# Minibinder variants against a halobacterial output domain-containing protein

The target was a halobacterial output domain-containing protein from Natrialbaceae.

Target sequence: MQSTHSISLTVVEEIAKQEGVSPEELRPPLHYVIDTDALDSLFQSVDGERVPSTVKFTYNDYMVSIDETGDVNVVDHTSVTEADKTVV

Starting binder sequence: SVRRLLRALRRARRRFDRATRRGERIPPSTYREGFITLYTYQDEDGTLVVRLEAGDEEVEFTFPPNTAGKFRRVLEIVRRRARRAARAAARAQ

Predicted starting complex, target first:
Amino acid sequence: MQSTHSISLTVVEEIAKQEGVSPEELRPPLHYVIDTDALDSLFQSVDGERVPSTVKFTYNDYMVSIDETGDVNVVDHTSVTEADKTVV
Amino acid sequence: SVRRLLRALRRARRRFDRATRRGERIPPSTYREGFITLYTYQDEDGTLVVRLEAGDEEVEFTFPPNTAGKFRRVLEIVRRRARRAARAAARAQ
């Protein structure tokens, strides 16, 4: 059974999860940052049309990555001035 | 300006379409407009890479060679990000 939710909705849900808030509480709304209709259309598979290998974009301090299967990964993309890289 | 940046991206699309039809590689291209940099290049597997950077803002697409029909959506996404980056760059001064 195909999921009916869009890539942009998945992105909002993943970011909200990282923020610890509900999707409607995200600021700015995702569509202020990226054209969500165009993003959804990129991952809409139509009769053998291939999806992009990846899409990556920044949202606030996050890096949002979408792979060729439409799996969304959200990581904290902080500047080098934050101590969030692995200190080894 | 955003308009010049989008024009550069459309030229890159045309080069990509032509190269794909001819079985040729796209030469790497860098276009700069203020703090905004647009990279276009093709990796060894023929995957097109399109990346826009502006300070901490970034959007990147990678496409297999046969995705020319989706490129219009790429332009729309890049347009929105470029306008956002241009406004942010103007305010930073």
């Amino acid at each position: 059974m195909q999921s009916t939710h869009s890539i942009s909705l998945t992105v909002v849900e993943e970011i909200a999860k990282q923020e610890g808030v509900s999707p409607e509480e995200l600021r700015p709304p995702l569509h202020y940052v990226i054209d969500t209709d165009a993003l959804d259309s990129l991952f809409q598979s139509v009769d053998g049309e291939r999806v992009p290998s990846t899409v990556k974009f920044t949202y606030n301090d996050y890096m949002v990555s979408i792979d060729e299967t439409g799996d969304v990964n959200v990581v904290d993309h902080t500047s080098v001035t934050e101590a969030d890289k692995t200190v080894v | 300006s955003v308009r010049r940046l989008l024009r550069a991206l459309r030229r890159a699309r045309r080069r990509f379409d032509r190269a794909t039809r001819r079985g040729e590689r796209i030469p790497p291209s860098t276009y700069r407009e203020g703090f905004i940099t647009l990279y276009t290049y093709q990796d060894e597997d023929g995957t097109l890479v399109v990346r826009l950077e502006a300070g901490d803002e970034e959007v990147e697409f990678t496409f297999p060679p046969n995705t020319a029909g989706k490129f219009r959506r790429v332009l729309e996404i890049v347009r929105r990000r470029a306008r956002r980056a241009a406004r942010a760059a103007a305010r930073a001064q």

Every structure and effect reported here was computed, not measured.

## Trial 1: E76R

Status of E76R: predicted affinity improved over the starting design. Glu76, on the binder's second helix, had sat close to the target's Asp35, putting two negative charges side by side. Arg76 formed a salt bridge with that aspartate and rested against both it and target Ala38. Relief of the repulsion was a likely source of the gain, though this swap alone could not separate that from the value of the new salt bridge. E76R was carried forward.

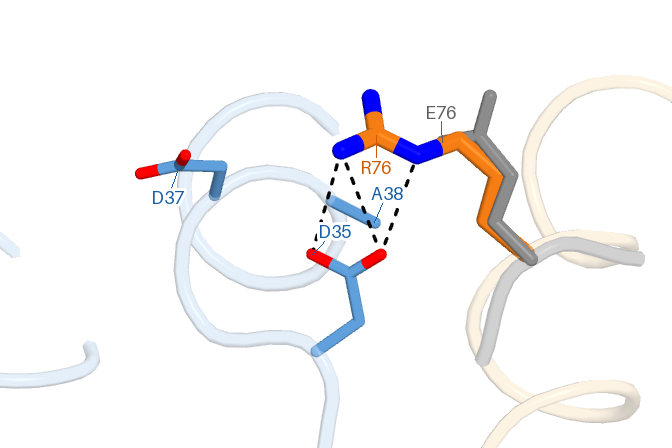
E76R near target Asp35, Asp37 and Ala38, with the old side chain in gray, the new one in orange and target residues in blue. Here and below, any dashes link polar atoms that lie close in one sampled model; the text goes by what most predictions agree on, which may be fewer bonds.

## Trial 2: R73F

For the binder in complex with the target, R73F was predicted to enhance affinity. Arg73, also on the second helix, had lain against Ser41 and Leu42 of a target helix. Phe73 kept both contacts and reached target Ala38 as well. Elsewhere, binder Glu58 settled against target Thr58, and binder Arg80 against target Val33. Alanine and leucine offer a nonpolar surface, which probably suited an aromatic ring better than a charged side chain. The swap was kept.

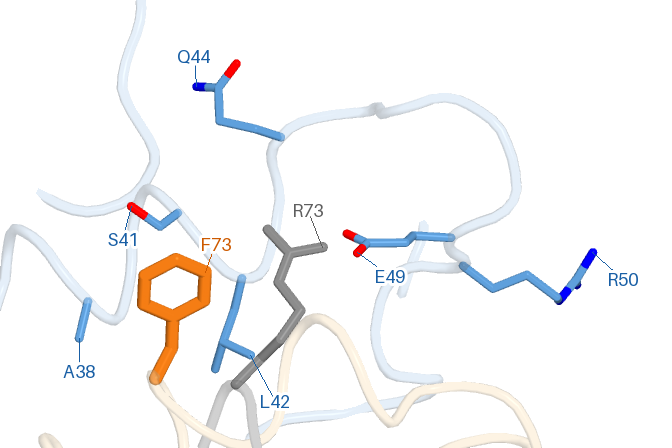
R73F with target Ala38, Ser41, Leu42 and nearby loop residues.

## Trial 3: T67E and R80L

Together, T67E and R80L made predicted binding no different. In a binder loop, Thr67 had only grazed target Arg50, whereas Glu67 leaned on it. On the second helix, Leu80 kept the arginine's contacts with target Ile34 and Asp35 but lost the one with Val33 and the hydrogen bond to the backbone of His31. Binder Arg84 gained a hydrogen bond to the backbone of target Tyr32. Gains and losses may have cancelled, or each may have mattered little. Neither swap was kept.

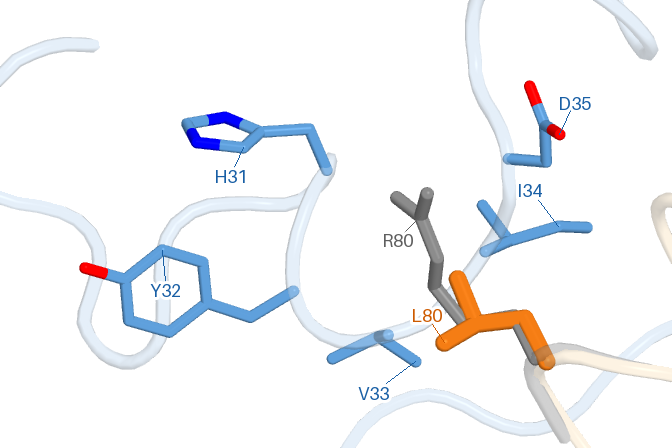
R80L beside the target stretch from His31 to Asp35.

## Trial 4: F73Y

As a result of F73Y, modelled affinity was neither gained nor lost. The binder's Tyr73 covered the same target residues as Phe73 had: Ala38, Ser41 and Leu42. This suggested that the ring did the useful work and that an added hydroxyl was simply tolerated. Phe73 stayed.

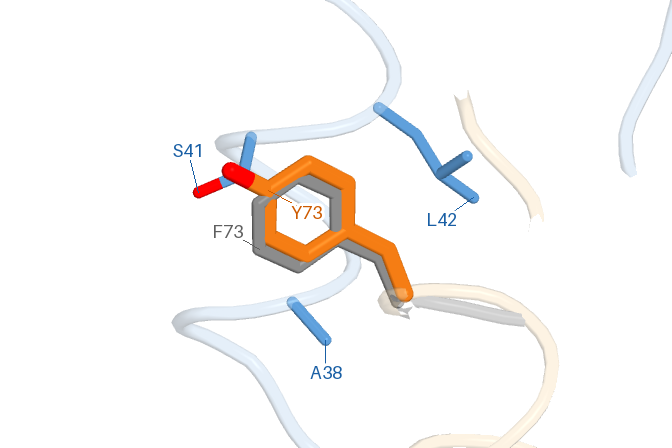
F73Y with target Ala38, Ser41 and Leu42.

## Trial 5: E57F

The next swap was E57F, and it hurt predicted binding. Glu57, on the binder's fourth strand, had made only slight contact with target Val33 and Thr58. The new ring pressed against Val33 and the target's own Phe57, and contacts appeared between binder Glu58 and target Met63 and between binder Arg84 and target Tyr32.

However, the binder's Arg76, Ile77 and Arg80 lost their packing against target Asp35, Leu42 and Val33, respectively. A bulky group here may have disturbed the seating of the second helix, costing more than it added locally. The swap was dropped.

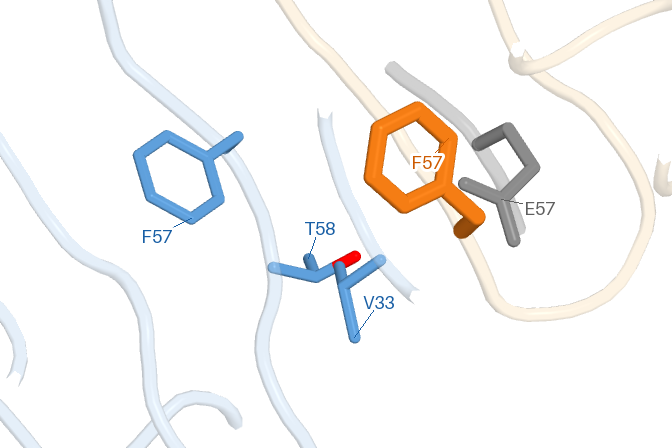
E57F on the binder, with the target's Val33, Phe57 and Thr58.

## Trial 6: E58M and F63L

With E58M and F63L in place, the binder was predicted to outbind the best design so far. Both lay on the fourth strand. Met58 preserved the glutamate's backbone hydrogen bonds and packing with target Thr58, and extended its contacts to target Lys56, Phe57 and Met63. Leu63 only brushed target Ser53, where Phe63 had rested on target Pro52. Binder Asp56 lost a backbone hydrogen bond to target Thr58, and binder Lys70 lost both its hydrogen bond to the backbone of target Ser41 and its contact with target Glu49.

A flexible, nonpolar methionine spreading over the target's sheet was a plausible explanation, but neither swap was tested alone, so the credit belonged to the pair. Both were carried forward.

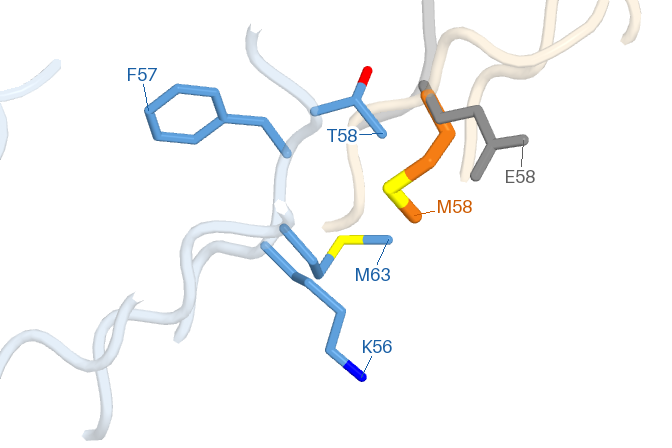
E58M with target Lys56, Phe57, Thr58 and Met63.

## Trial 7: Y31T

Status of Y31T: computed affinity retained from the best design so far. Position 31 lay on the binder's first strand, and neither tyrosine nor threonine made lasting contact with the target. Its place outside the interface probably explained why losing a large ring had so little effect. Tyr31 stayed.

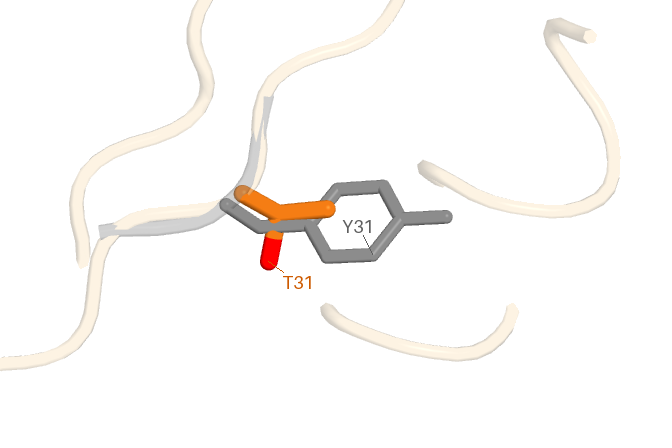
Y31T, with no target residue near enough to be drawn.

## Trial 8: F61E

In the modelled complex, F61E was a strongly affinity-reducing change. Phe61, on the binder's fourth strand, had nestled against target Leu42 and Val55, spanning a helix and a strand of the target. The variant could not be placed on the target with confidence, so its contacts were unknown. The likely cause was the loss of a hydrophobic anchor, compounded by the cost of taking a charged group out of water and setting it against nonpolar side chains. The swap was dropped.

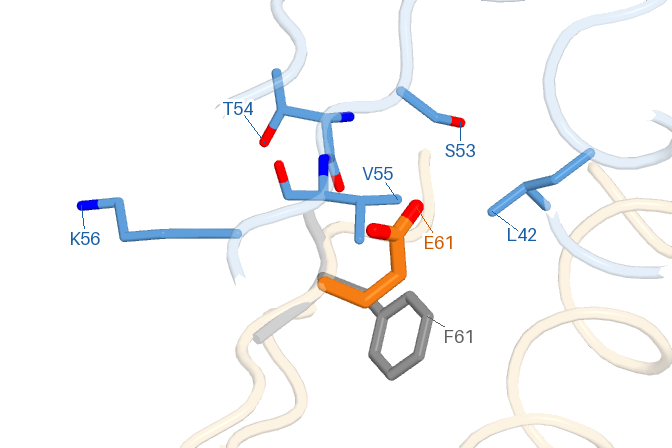
F61E laid onto the earlier design's pose, with target Leu42 and Ser53 through Lys56.

## Trial 9: T47N

T47N made predicted binding stronger. Thr47, on the binder's third strand, had no persistent contact with the target, and Asn47 only just reached target Ser53. Farther away, the backbone of binder Gly69 gained a hydrogen bond to target Glu49 and binder Val74 met target Leu42, while binder Met58 lost contact with target Lys56. The asparagine's own contact did not explain the gain, which may have come from a small shift in how the binder sat. T47N was carried forward.

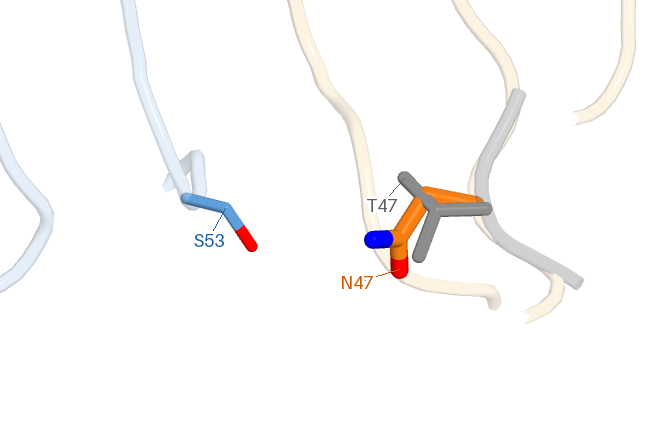
T47N with target Ser53.

## Trial 10: R81A

After R81A, predicted affinity was neither gained nor lost. Arg81, on the binder's second helix, had lain against target Val33 and made hydrogen bonds to the backbones of target Val33 and Thr58 and to the Thr58 side chain. Ala81 kept none of these, although binder Met58 regained its contact with target Lys56. The contacts did not readily explain this tolerance. Possibly the hydrogen bonds were worth little more than those the same groups could make with water. Arg81 stayed.

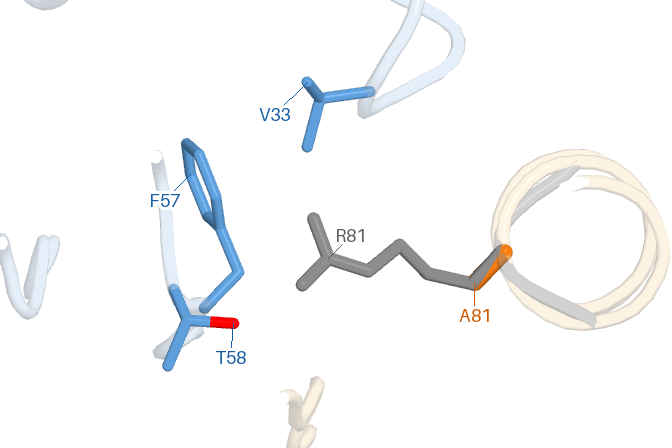
R81A with target Val33, Phe57 and Thr58.

## Trial 11: R76Q

Next came R76Q, which did not appreciably change predicted binding. The binder's Gln76 still touched target Ala38 but gave up both the salt bridge and the packing with target Asp35. Since a neutral side chain did about as well as a positive one, the gain in trial 1 probably came mainly from removing the glutamate's negative charge. Arg76 stayed.

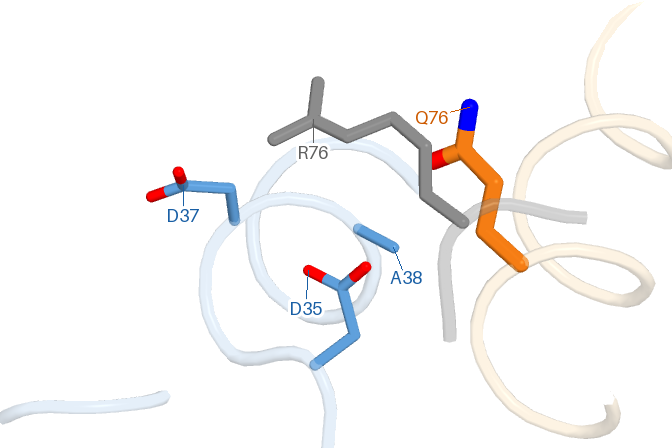
R76Q with target Asp35, Asp37 and Ala38.

## Trial 12: D56N

With D56N in place, the binder was predicted to match the best design so far. Asp56, in a binder loop, had skimmed target Thr58, and Asn56 made similarly faint contact with target Thr58 and His77. The swap removed a charge while preserving size, and this peripheral position seemed indifferent to it. D56N was not kept.

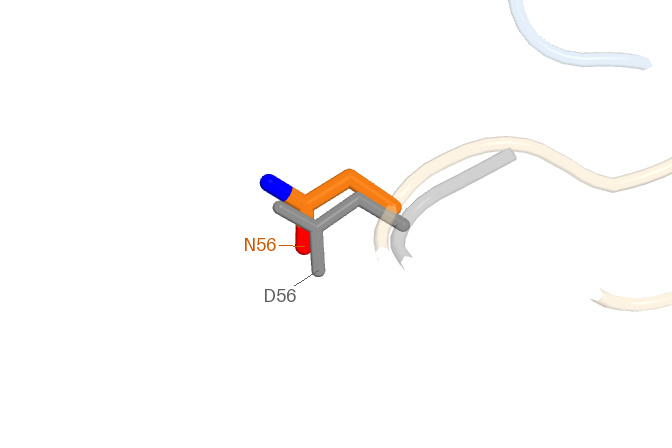
D56N, with no target residue close enough to be drawn.

## Trial 13: E57D and T62I

Status of E57D with T62I: predicted affinity stayed level with the best design so far. On the binder's fourth strand, the shorter Asp57 formed a hydrogen bond to target Thr58, which Glu57 had hardly reached. Ile62 lost the threonine's side-chain hydrogen bond to target Thr54 and packed against that residue instead. It kept its contact with target Ser53 and its backbone pairing with both residues. One hydrogen bond may have offset the other, or neither may have counted for much. Neither swap was carried forward.

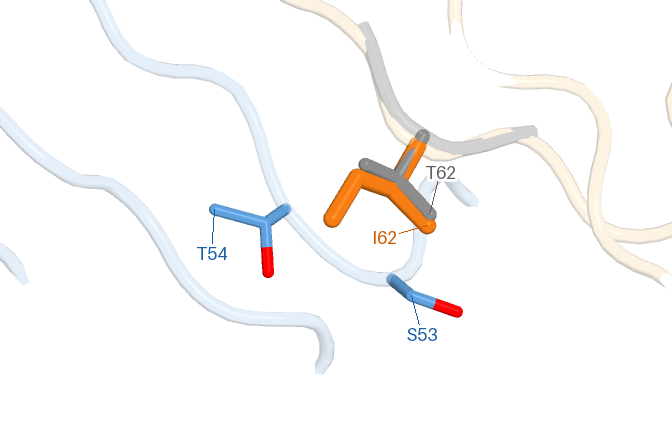
T62I with target Ser53 and Thr54.

## Trial 14: E57T

For the binder in complex with the target, E57T was computed to be affinity-neutral. Like the glutamate, Thr57 made only glancing contact with target Thr58, while binder Val74 slipped away from target Leu42. Read with trials 5 and 13, this suggested that position 57 accepted modest polar side chains, charged or not, more readily than a large ring. Glu57 stayed.

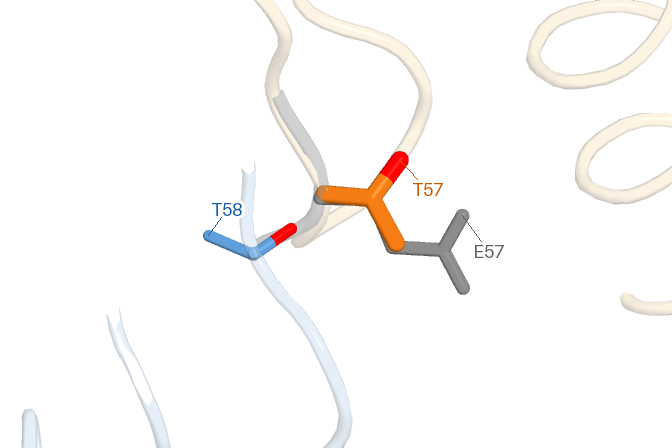
E57T with target Thr58.

## Trial 15: A68K

A68K made expected binding no different. Ala68, at the start of the binder's second helix, had scarcely touched target Glu49, and the same held for Lys68. Despite the opposite charges, no salt bridge appeared, perhaps because a flexible lysine beside a target loop had little to hold it in place. The swap was not kept.

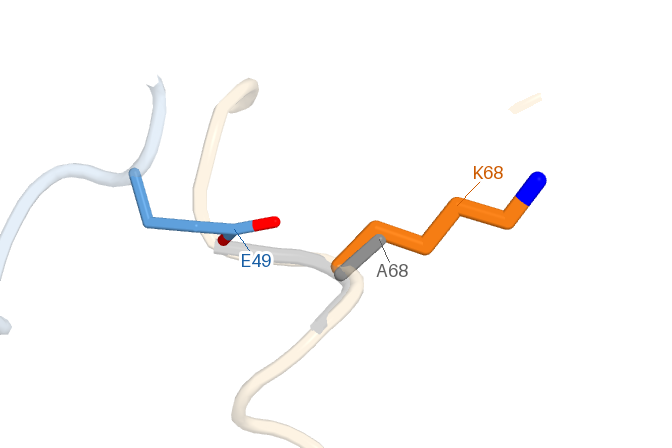
A68K with target Glu49.

## Trial 16: T62V

As a result of T62V, predicted affinity neither rose nor fell. Valine resembles threonine in shape but lacks its hydroxyl, and the binder's Val62 traded the side-chain hydrogen bond to target Thr54 for packing. Contact with target Ser53 and backbone pairing with both residues persisted. As with isoleucine in trial 13, the backbone pairing appeared to matter more than the hydroxyl. Thr62 stayed.

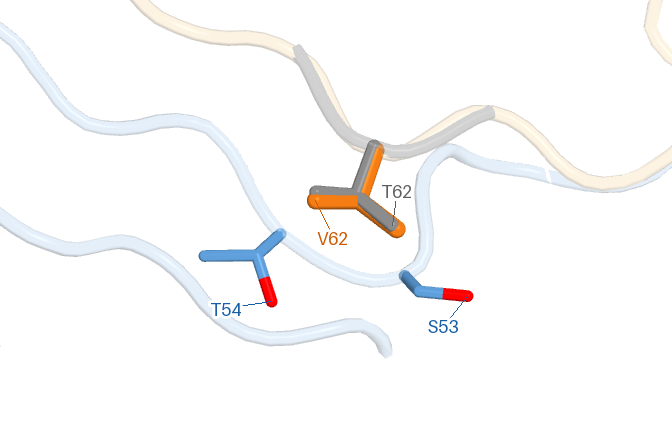
T62V with target Ser53 and Thr54.

## The best design overall

The top-ranked variant in the series was that of trial 9, carrying T47N, E58M, F63L, R73F and E76R. Its predicted binding was far better than that of the starting design, and its interface was modelled with confidence.

Final binder sequence: SVRRLLRALRRARRRFDRATRRGERIPPSTYREGFITLYTYQDEDGNLVVRLEAGDEMVEFTLPPNTAGKFRFVLRIVRRRARRAARAAARAQ

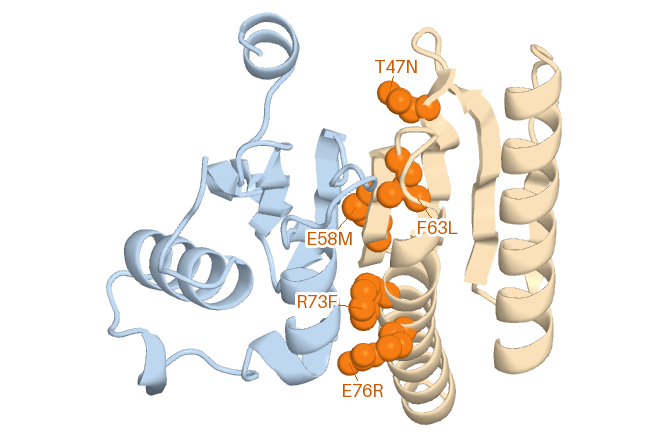
The whole final complex, with the target in pale blue, the binder in pale orange and side chains that differ from the start as orange spheres.

## What this target wants from a binder

The predictions favored a binder strand paired with the target's sheet, with binder positions 58, 60 and 62 making backbone hydrogen bonds to target Thr58, Lys56, Thr54 and Ser53. Binder Phe61, against target Leu42 and Val55, appeared to be the key hydrophobic anchor. Met58 and Leu63 on the binder were favored as a pair, and position 62 accepted the beta-branched side chains tried, polar or not.

They also favored a binder helix presenting a nonpolar face to target Ile34, Ala38, Leu39 and Leu42, with an aromatic ring at position 73 accompanied by Val74 and Ile77. Binder position 76, facing target Asp35, suited a positive or neutral polar side chain. Asparagine was preferred to threonine at binder position 47, for unclear reasons, while the hydrogen bonds of binder Arg81 appeared dispensable.

The predictions argued against an acid facing target Asp35, a bulky ring at binder position 57 and, most strongly, a negative charge in place of binder Phe61.